# Antibody Fv substitutions against a TusA family sulfurtransferase

The target is a sulfurtransferase TusA family protein.

Target sequence: MEADQTLDAKGLQCPMPLVKAQKAIKKMKSGEILKIVTNDSGSYSDIPAWAKTTGNKLIERKEEEGMYIFWIQKS

Starting Fv: VH: EVQLVQSGAEVKKPGSSVKVSCKASGGIFSYYGYSWVRQAPGQGLEWMGVIVPVLGGSNYAQKFQGRVTITADESTSTAYMELSSLRSEDTAVYYCARGLRFLWRGPLAYWGQGTLVTVSS VL: NFMLTQPHSVSESPGKTVTISCTRSSGSFGSKNAQWYQQRPGSAPTTVIYEASKRPSGVPDRFSGSIDSSSNSASLTISGLKTEDEADYYCQSNDYDSGIRVFGGGTKLTVL

A model of the two together, with the target as the first chain:
Amino acid sequence: MEADQTLDAKGLQCPMPLVKAQKAIKKMKSGEILKIVTNDSGSYSDIPAWAKTTGNKLIERKEEEGMYIFWIQKS
Amino acid sequence: EVQLVQSGAEVKKPGSSVKVSCKASGGIFSYYGYSWVRQAPGQGLEWMGVIVPVLGGSNYAQKFQGRVTITADESTSTAYMELSSLRSEDTAVYYCARGLRFLWRGPLAYWGQGTLVTVSS
Amino acid sequence: NFMLTQPHSVSESPGKTVTISCTRSSGSFGSKNAQWYQQRPGSAPTTVIYEASKRPSGVPDRFSGSIDSSSNSASLTISGLKTEDEADYYCQSNDYDSGIRVFGGGTKLTVL
Repeated sequence: MEADQTLDAKGLQCPMPLVKAQKAIKKMKSGEILKIVTNDSGSYSDIPAWAKTTGNKLIERKEEEGMYIFWIQKS
Repeated sequence: EVQLVQSGAEVKKPGSSVKVSCKASGGIFSYYGYSWVRQAPGQGLEWMGVIVPVLGGSNYAQKFQGRVTITADESTSTAYMELSSLRSEDTAVYYCARGLRFLWRGPLAYWGQGTLVTVSS
Repeated sequence: NFMLTQPHSVSESPGKTVTISCTRSSGSFGSKNAQWYQQRPGSAPTTVIYEASKRPSGVPDRFSGSIDSSSNSASLTISGLKTEDEADYYCQSNDYDSGIRVFGGGTKLTVL
């Protein structure tokens, strides 16, 4: 899936992927898509919860070879 | 040492609002989830909602959506719970609780002392 | 959203073993998504088991926990029961995707 911005959060542990994702998405325009790549297993559930808490939309979440990939649309 | 110190007991009339404070010490305030849990006399624990200050948003149990507001003040390391349109069935002890781990993870490991809110005419 | 169902009360004699069950109505507990709290009258709850089977510092090893994925249930087991174990016990599980927590209805343990 295509994205307007990509956050590479591999090597980061909770809470840093979400802290950085929040900073990135605040700078984006409504409707734009942020791609997040992490290898922190806690992120698999934390990022969907973060999207809901901040009013953004999880478009897709997938797990691929020890990586977790998310596409979040800024509302 | 992690401590959660809550504001004192309150007596309220039906239709009013209450705002309970929870001052936290220990750890990086903004990275933890601060939950509010209430317990009516003789009843079980009822989770109301959470704030994670660094993320700027709150989640609420559906039962309380529209009546509860949970906020945080990072400069004072204090979380707040405000419940509006109070009814007699809102009489309860209100606890704040902090997670063991960052964000939403793990148990509610640290609990405040509780704040009795009594709603009576 | 899901519910957690616990027995309303359990009782057992000192020195014996009791198990308190907690069944989740939908969605999986997974391997770690169960917490147990003890509450004595007039006190705030304290954690006795977290992440299904871990004990916080200060909790005796006679407290143990498990998850049975086939029945989607969590269990708190207390062996060598003491009269001080008489309390209310709550299970708790998270919906991590939505960021909410759910408590069971609580179980009153009586040590006869």

Every structure and binding effect described here is a computer prediction, not a measurement.

## Heavy CDR1 and CDR2

Step 1 is heavy Y31N (numbering is sequential along each chain), replacing a tyrosine that rests against target P15 and V19. The prediction is that it may render the Fv far less potent at binding than the parent sequence, meaning the best design so far. The variant cannot be placed reliably on the target, so there are no new contacts to explain the drop. The starting interface may simply have little to spare. Tyrosine stays.

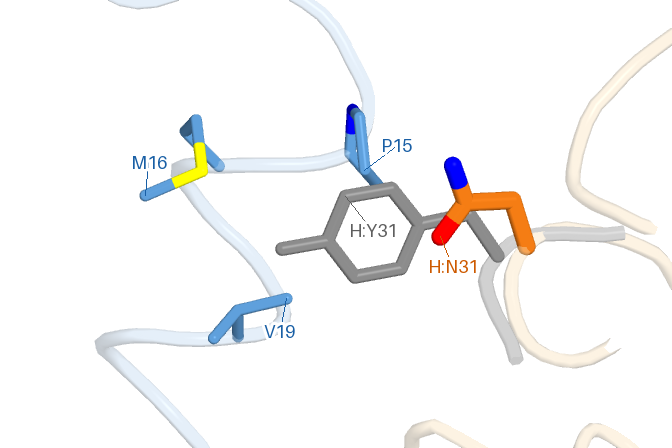
Heavy Y31N near target P15, M16 and V19, with the old side chain gray, the new one orange and target residues blue. The close-ups each come from a single predicted structure, whose polar contacts are dashed; only those that persist from model to model count as bonds in the text.

Step 2 combines heavy G57L and S58T, at positions that only graze target T53. Judged against the parent sequence, the pair confers improved predicted binding. Heavy L57 now lies against target T53 and T54, while heavy T58 remains marginal, and heavy L55 trades target W50 for V19. Leucine plausibly covers the threonine methyl groups as glycine cannot, although this step does not separate the two substitutions. Both are carried forward.

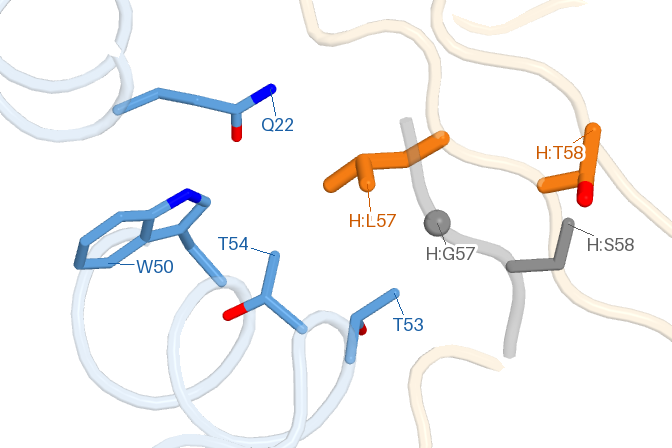
Heavy G57L and S58T with target Q22, W50, T53 and T54.

## Light CDR3 and the helix around target A49

Step 3 is light G99I, at a glycine with no lasting target contact. Following this substitution, the target is expected to be bound far better than by the parent sequence. The isoleucine settles onto target A49 and T53, a helical turn apart, while heavy L55 lets go of target V19. Small side chains leave room on a helix face, and a nonpolar group probably pays off by filling it. Light I99 joins the parent sequence.

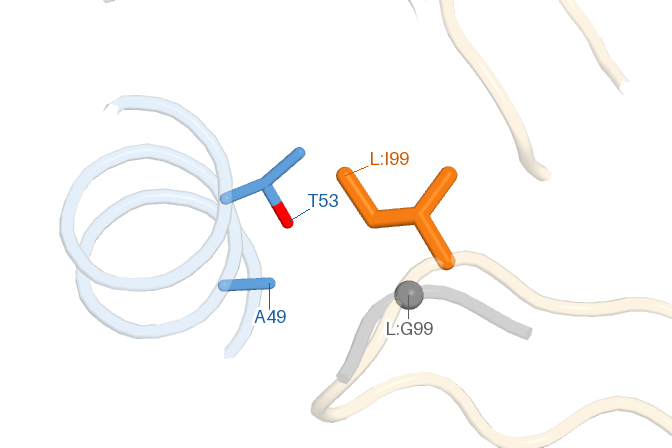
Light G99I beside target A49 and T53.

Step 4, light I99L, swaps that isoleucine on target A49 and T53 for its isomer. Computed against the parent sequence, the outcome is negative for binding. Leucine reaches the same residues, and heavy L55 and W104 even pick up target V19 and A49, respectively, so the contacts do not explain the loss. Isoleucine branches closer to the backbone, which may fit the surface or steady the loop better. It is retained.

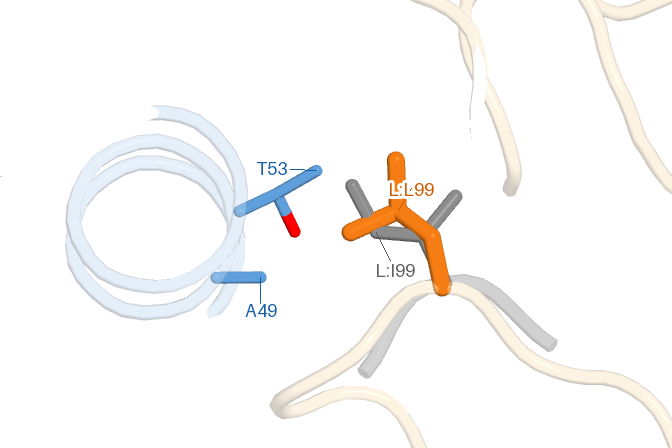
Light I99L beside target A49 and T53.

## The heavy loops from target C14 to T54

Step 5 pairs heavy Y31E with heavy F102N. The tyrosine touches target P15, and the phenylalanine covers target C14 and P15. In the prediction, the pair seems to matter little for binding. Heavy E31 has no stable partner and heavy N102 only brushes target C14, but heavy R101 moves onto target P15 and heavy R105 lies more closely along target D46. These neighbours may compensate for the missing rings. The parent sequence is unchanged.

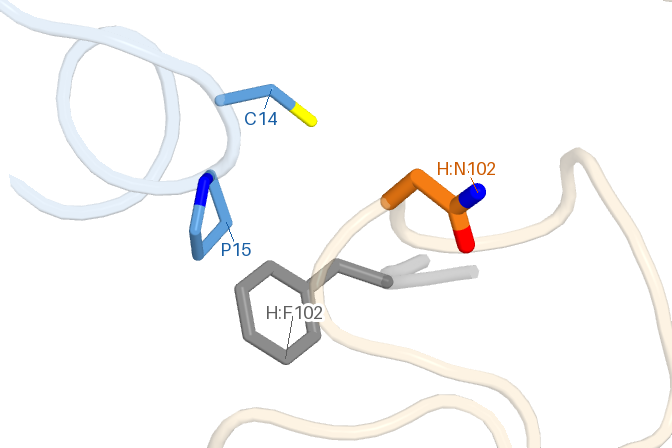
Heavy F102N next to target C14 and P15.

Step 6 is heavy L57W, enlarging a leucine that now nestles among target W50, T53 and T54. With this substitution, predicted binding suffers. Tryptophan touches and hydrogen bonds to target T53 but gives up W50 and T54, and heavy N59 loses its own contact with that T53. New polar links from heavy W104 to target D46 and heavy R105 to target D40 do not rescue it. The indole is probably too bulky for this niche, and leucine stays.

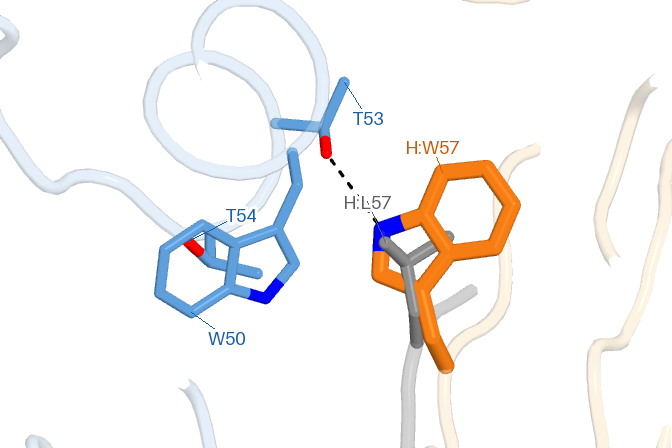
Heavy L57W with target W50, T53 and T54.

Step 7, heavy W104E, replaces a tryptophan lying against target L18, D46 and W50. As modelled, it may leave the Fv far less potent at binding than the parent sequence. Glutamate finds no steady partner, heavy L55 leaves target L18, and heavy L103 slides from target C14 and P15 to D46. The likely cost is losing a broad nonpolar surface while bringing negative charge near a target aspartate. The substitution is dropped.

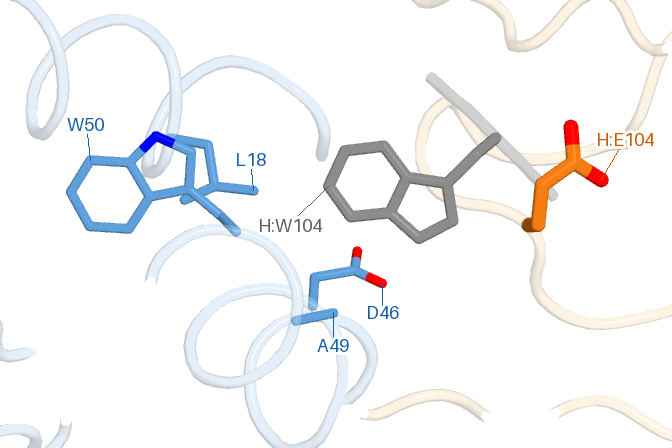
Heavy W104E among target L18, D46, A49 and W50.

Step 8 is heavy F102Y, adding a hydroxyl to the ring over target C14 and P15. Judged against the parent sequence, it confers essentially no change in predicted binding. Tyrosine keeps the same partners, which suggests that this edge of the site has room for the hydroxyl but no use for it. Phenylalanine remains.

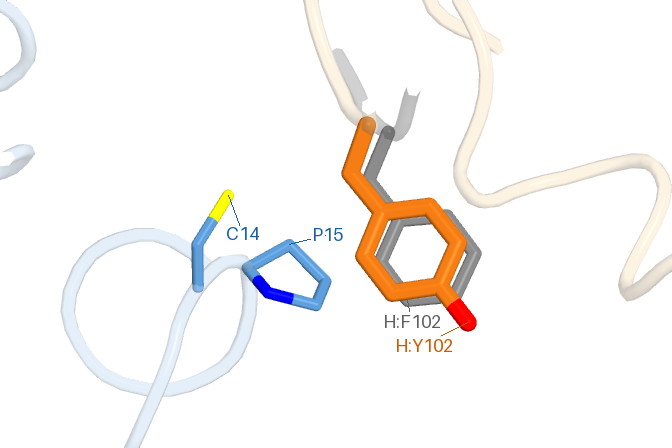
Heavy F102Y next to target C14 and P15.

Step 9 makes heavy W104Q and R105Y together. The tryptophan contacts target L18, D46 and W50, and the arginine forms a salt bridge with that D46. After these substitutions, the target is predicted to be bound far worse than by the parent sequence. Glutamine merely skims target S45, D46 and A49, while tyrosine leans on target S45. Losing the indole, the charge pair or both could be responsible, and neither substitution is kept.

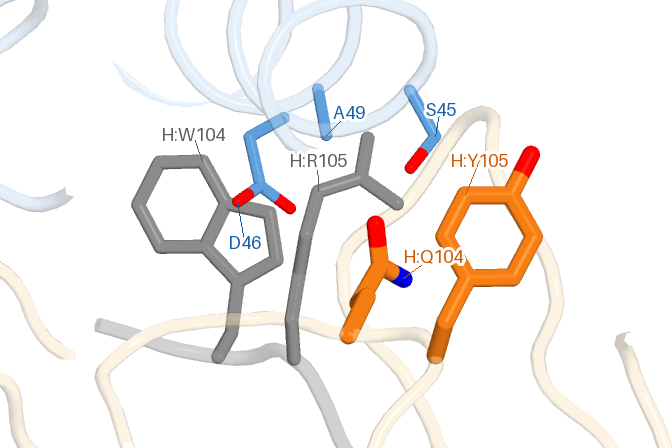
Heavy W104Q and R105Y near target S45, D46 and A49, with the old binder overlaid on the new pose.

Step 10 is heavy L57Q, putting a polar side chain where leucine meets target W50, T53 and T54. The computed comparison with the parent sequence comes out negative for binding. Glutamine hydrogen bonds to target T53 but loses the nonpolar contacts. As with tryptophan here, a hydrogen bond appears to be poor payment for a snug fit, perhaps because water can already satisfy the threonine hydroxyl. Leucine is retained.

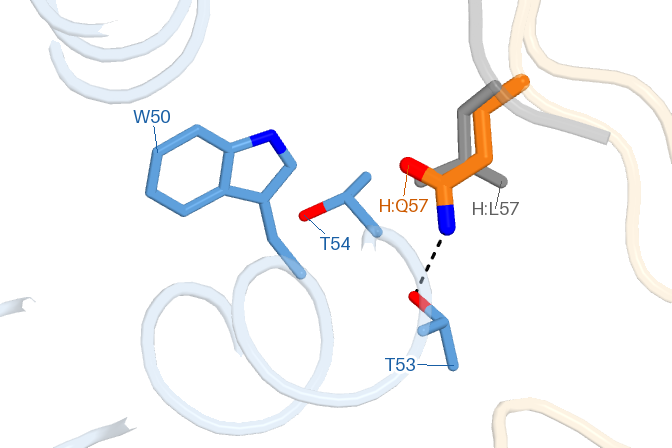
Heavy L57Q with target W50, T53 and T54.

## Heavy CDR1 and light CDR3

Step 11, heavy Y31W, enlarges the ring that touches target P15. This seems not to matter for modelled binding. Tryptophan keeps that contact and extends to target M16, but the added surface is probably too peripheral to count for much. The parent sequence keeps tyrosine.

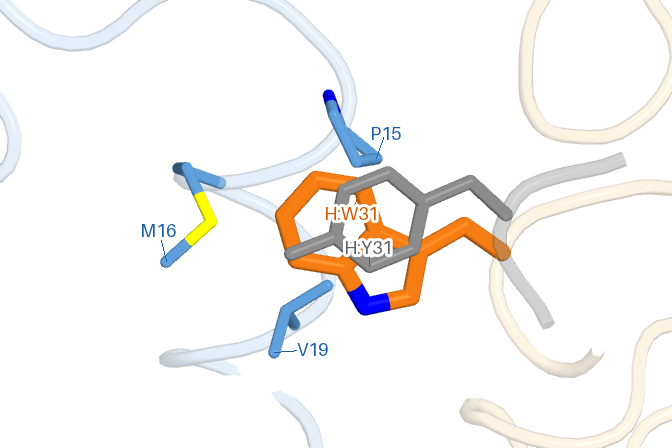
Heavy Y31W near target P15, M16 and V19.

Step 12 combines heavy Y31E and light I99Q, replacing the tyrosine on target P15 and the isoleucine on target A49 and T53. Here predicted binding suffers greatly. Glutamate still touches target P15, while glutamine contacts target A49 and K52 and abandons T53, as does heavy N59. Since heavy Y31E is tolerated in step 5, suspicion falls on the polar residue at light 99, although neither substitution is tested alone. Both are discarded.

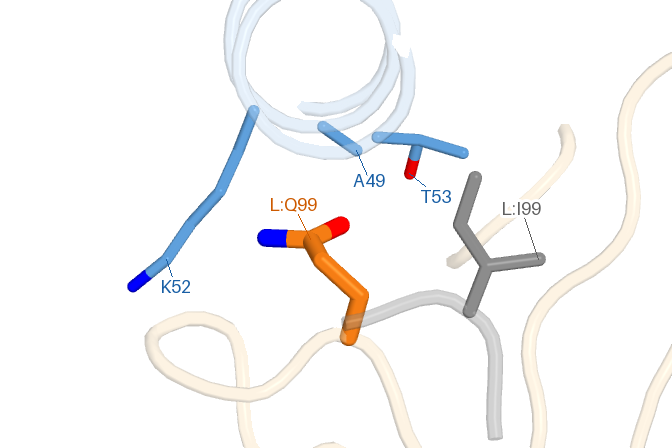
Light I99Q beside target A49, K52 and T53.

## Heavy CDR2 and the helix around target Q22

Step 13 is heavy L55M. The leucine sits against target L18, and its backbone hydrogen bonds to target Q22. By prediction, methionine may render the Fv less potent at binding than the parent sequence. It preserves those interactions and spreads over target V19, Q22 and W50, while heavy W104 loses target L18. Touching more residues need not help, possibly because a flexible side chain costs more to hold still. Leucine stays.

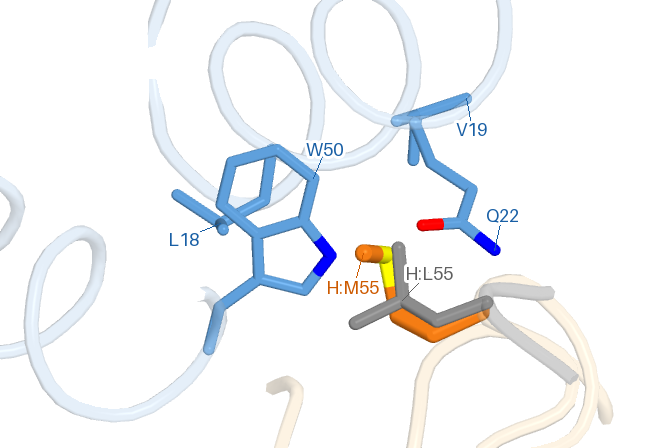
Heavy L55M among target L18, V19, Q22 and W50.

Step 14, heavy G56D, changes the neighbouring glycine, which has no consistent target partner. Compared with the parent sequence, it confers improved binding in the model. The aspartate forms a salt bridge with target K26, and the other contacts hold. The benefit most likely comes from pairing with a charge at the rim without disturbing the nonpolar centre. Heavy D56 is carried forward.

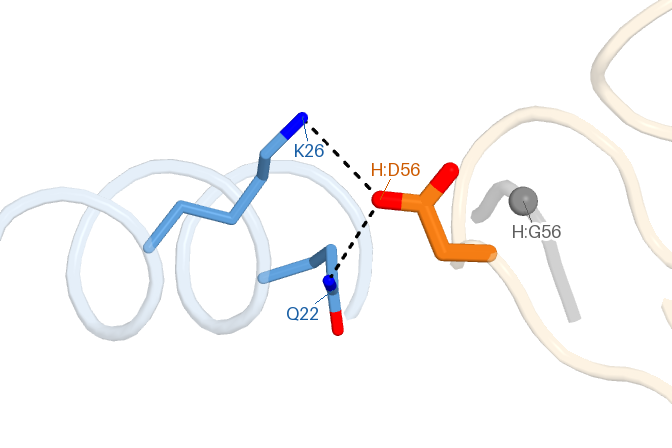
Heavy G56D with target Q22 and K26.

## Both CDR3 loops and heavy CDR2

Step 15 joins heavy F102N to light I99L, altering the ring on target C14 and P15 and the isoleucine on target A49 and T53. Following this pair, the target is expected to be bound far worse than by the parent sequence. Asparagine only grazes target C14 and D46, and leucine holds target T53 alone. Heavy L57 also comes off target W50 and T54, and heavy N59 off target T53. Light I99L is already unfavourable in step 4, and loosening a second part of the site may compound it. Neither is adopted.

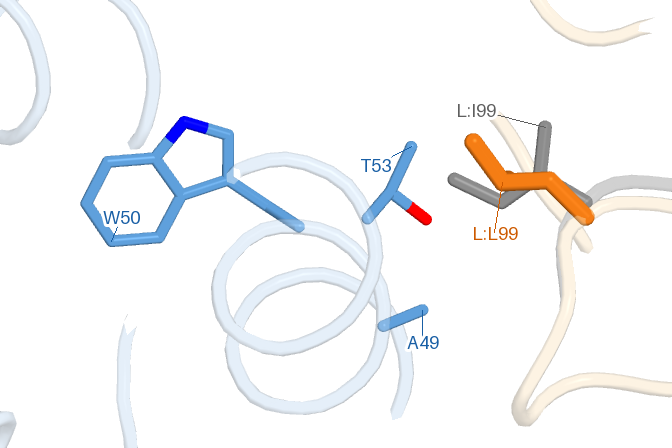
Light I99L beside target A49, W50 and T53.

Step 16 repeats heavy L55M with heavy D56 present. The leucine now contacts target L18 and W50 and keeps its backbone hydrogen bond to target Q22. Computed against this parent sequence, the result is negative for binding. Methionine retains all of that and adds side-chain contact with target V19 and Q22, so lost contacts are not the explanation. The repeated result suggests a preference for compact, branched leucine, which remains.

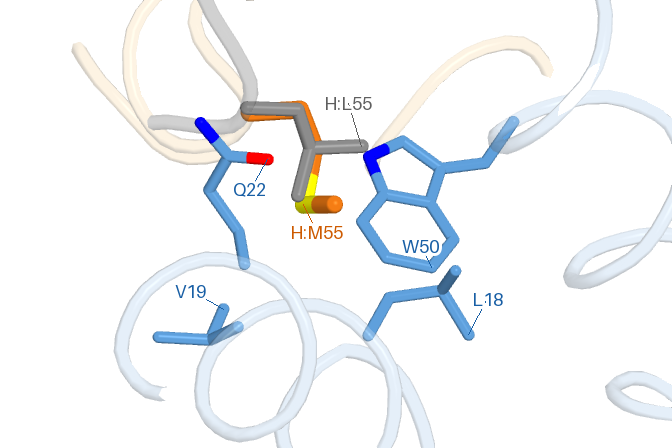
Heavy L55M with target L18, V19, Q22 and W50.

Step 17 combines heavy L103W and R105L, replacing the leucine on target C14 and P15 and the arginine paired with target D46. The combination seems to hurt predicted binding badly. Tryptophan lands on target G42, the new leucine scarcely reaches target D46, and the Fv shifts, pulling heavy L57 off target W50 and T53. Excess bulk and the lost salt bridge are both plausible causes that cannot be separated here. The parent sequence stands.

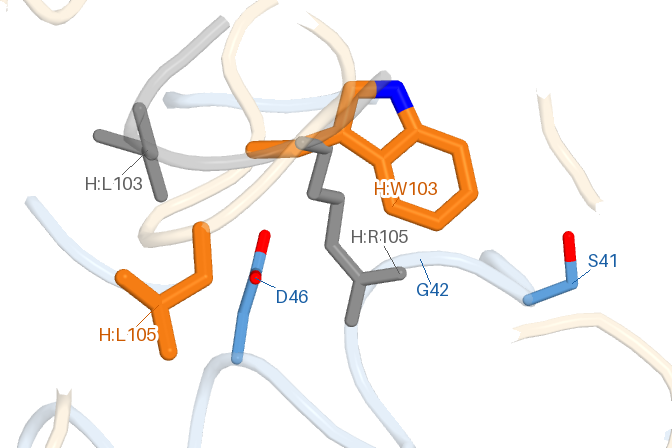
Heavy L103W and R105L near target S41, G42 and D46, with the old binder overlaid on the new pose.

## The whole interface

The best design of the series carries heavy G56D, G57L and S58T with light G99I. Its interface is modelled with confidence, and it is predicted to bind far better than the starting Fv.

Final Fv: VH: EVQLVQSGAEVKKPGSSVKVSCKASGGIFSYYGYSWVRQAPGQGLEWMGVIVPVLDLTNYAQKFQGRVTITADESTSTAYMELSSLRSEDTAVYYCARGLRFLWRGPLAYWGQGTLVTVSS VL: NFMLTQPHSVSESPGKTVTISCTRSSGSFGSKNAQWYQQRPGSAPTTVIYEASKRPSGVPDRFSGSIDSSSNSASLTISGLKTEDEADYYCQSNDYDSIIRVFGGGTKLTVL

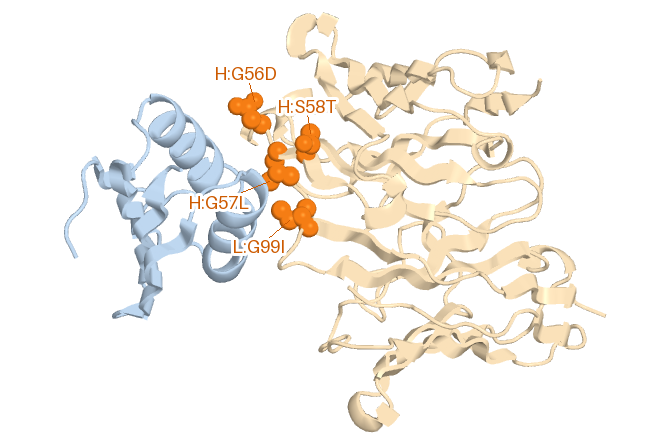
The final complex, with the target pale blue, the binder pale orange and side chains that differ from the start as orange spheres.

The predictions favor well-fitted nonpolar side chains across the target's helices: isoleucine at light 99 on target A49 and T53, leucine at heavy 57 on target W50, T53 and T54, leucine at heavy 55 on target L18 and W50, and tryptophan at heavy 104 on target D46 and W50. Around these they favor complementary charge, with aspartate at heavy 56 facing target K26. Arginine at heavy 105 facing target D46 and leucine at heavy 103 on target C14 and P15 also look worth keeping, though each is changed only alongside another residue.

Heavy 31 and 102, near target P15, accept other aromatics without predicted gain. Polar replacements there are less dependable: one pair is tolerated, but heavy Y31N in the starting Fv and the other combinations fare far worse.

The predictions argue against polar or acidic residues at heavy 104, glutamine or tryptophan at heavy 57, and probably glutamine at light 99. Even conservative swaps such as light I99L and heavy L55M lower predicted binding, so this target appears to reward side-chain shape more than extra reach.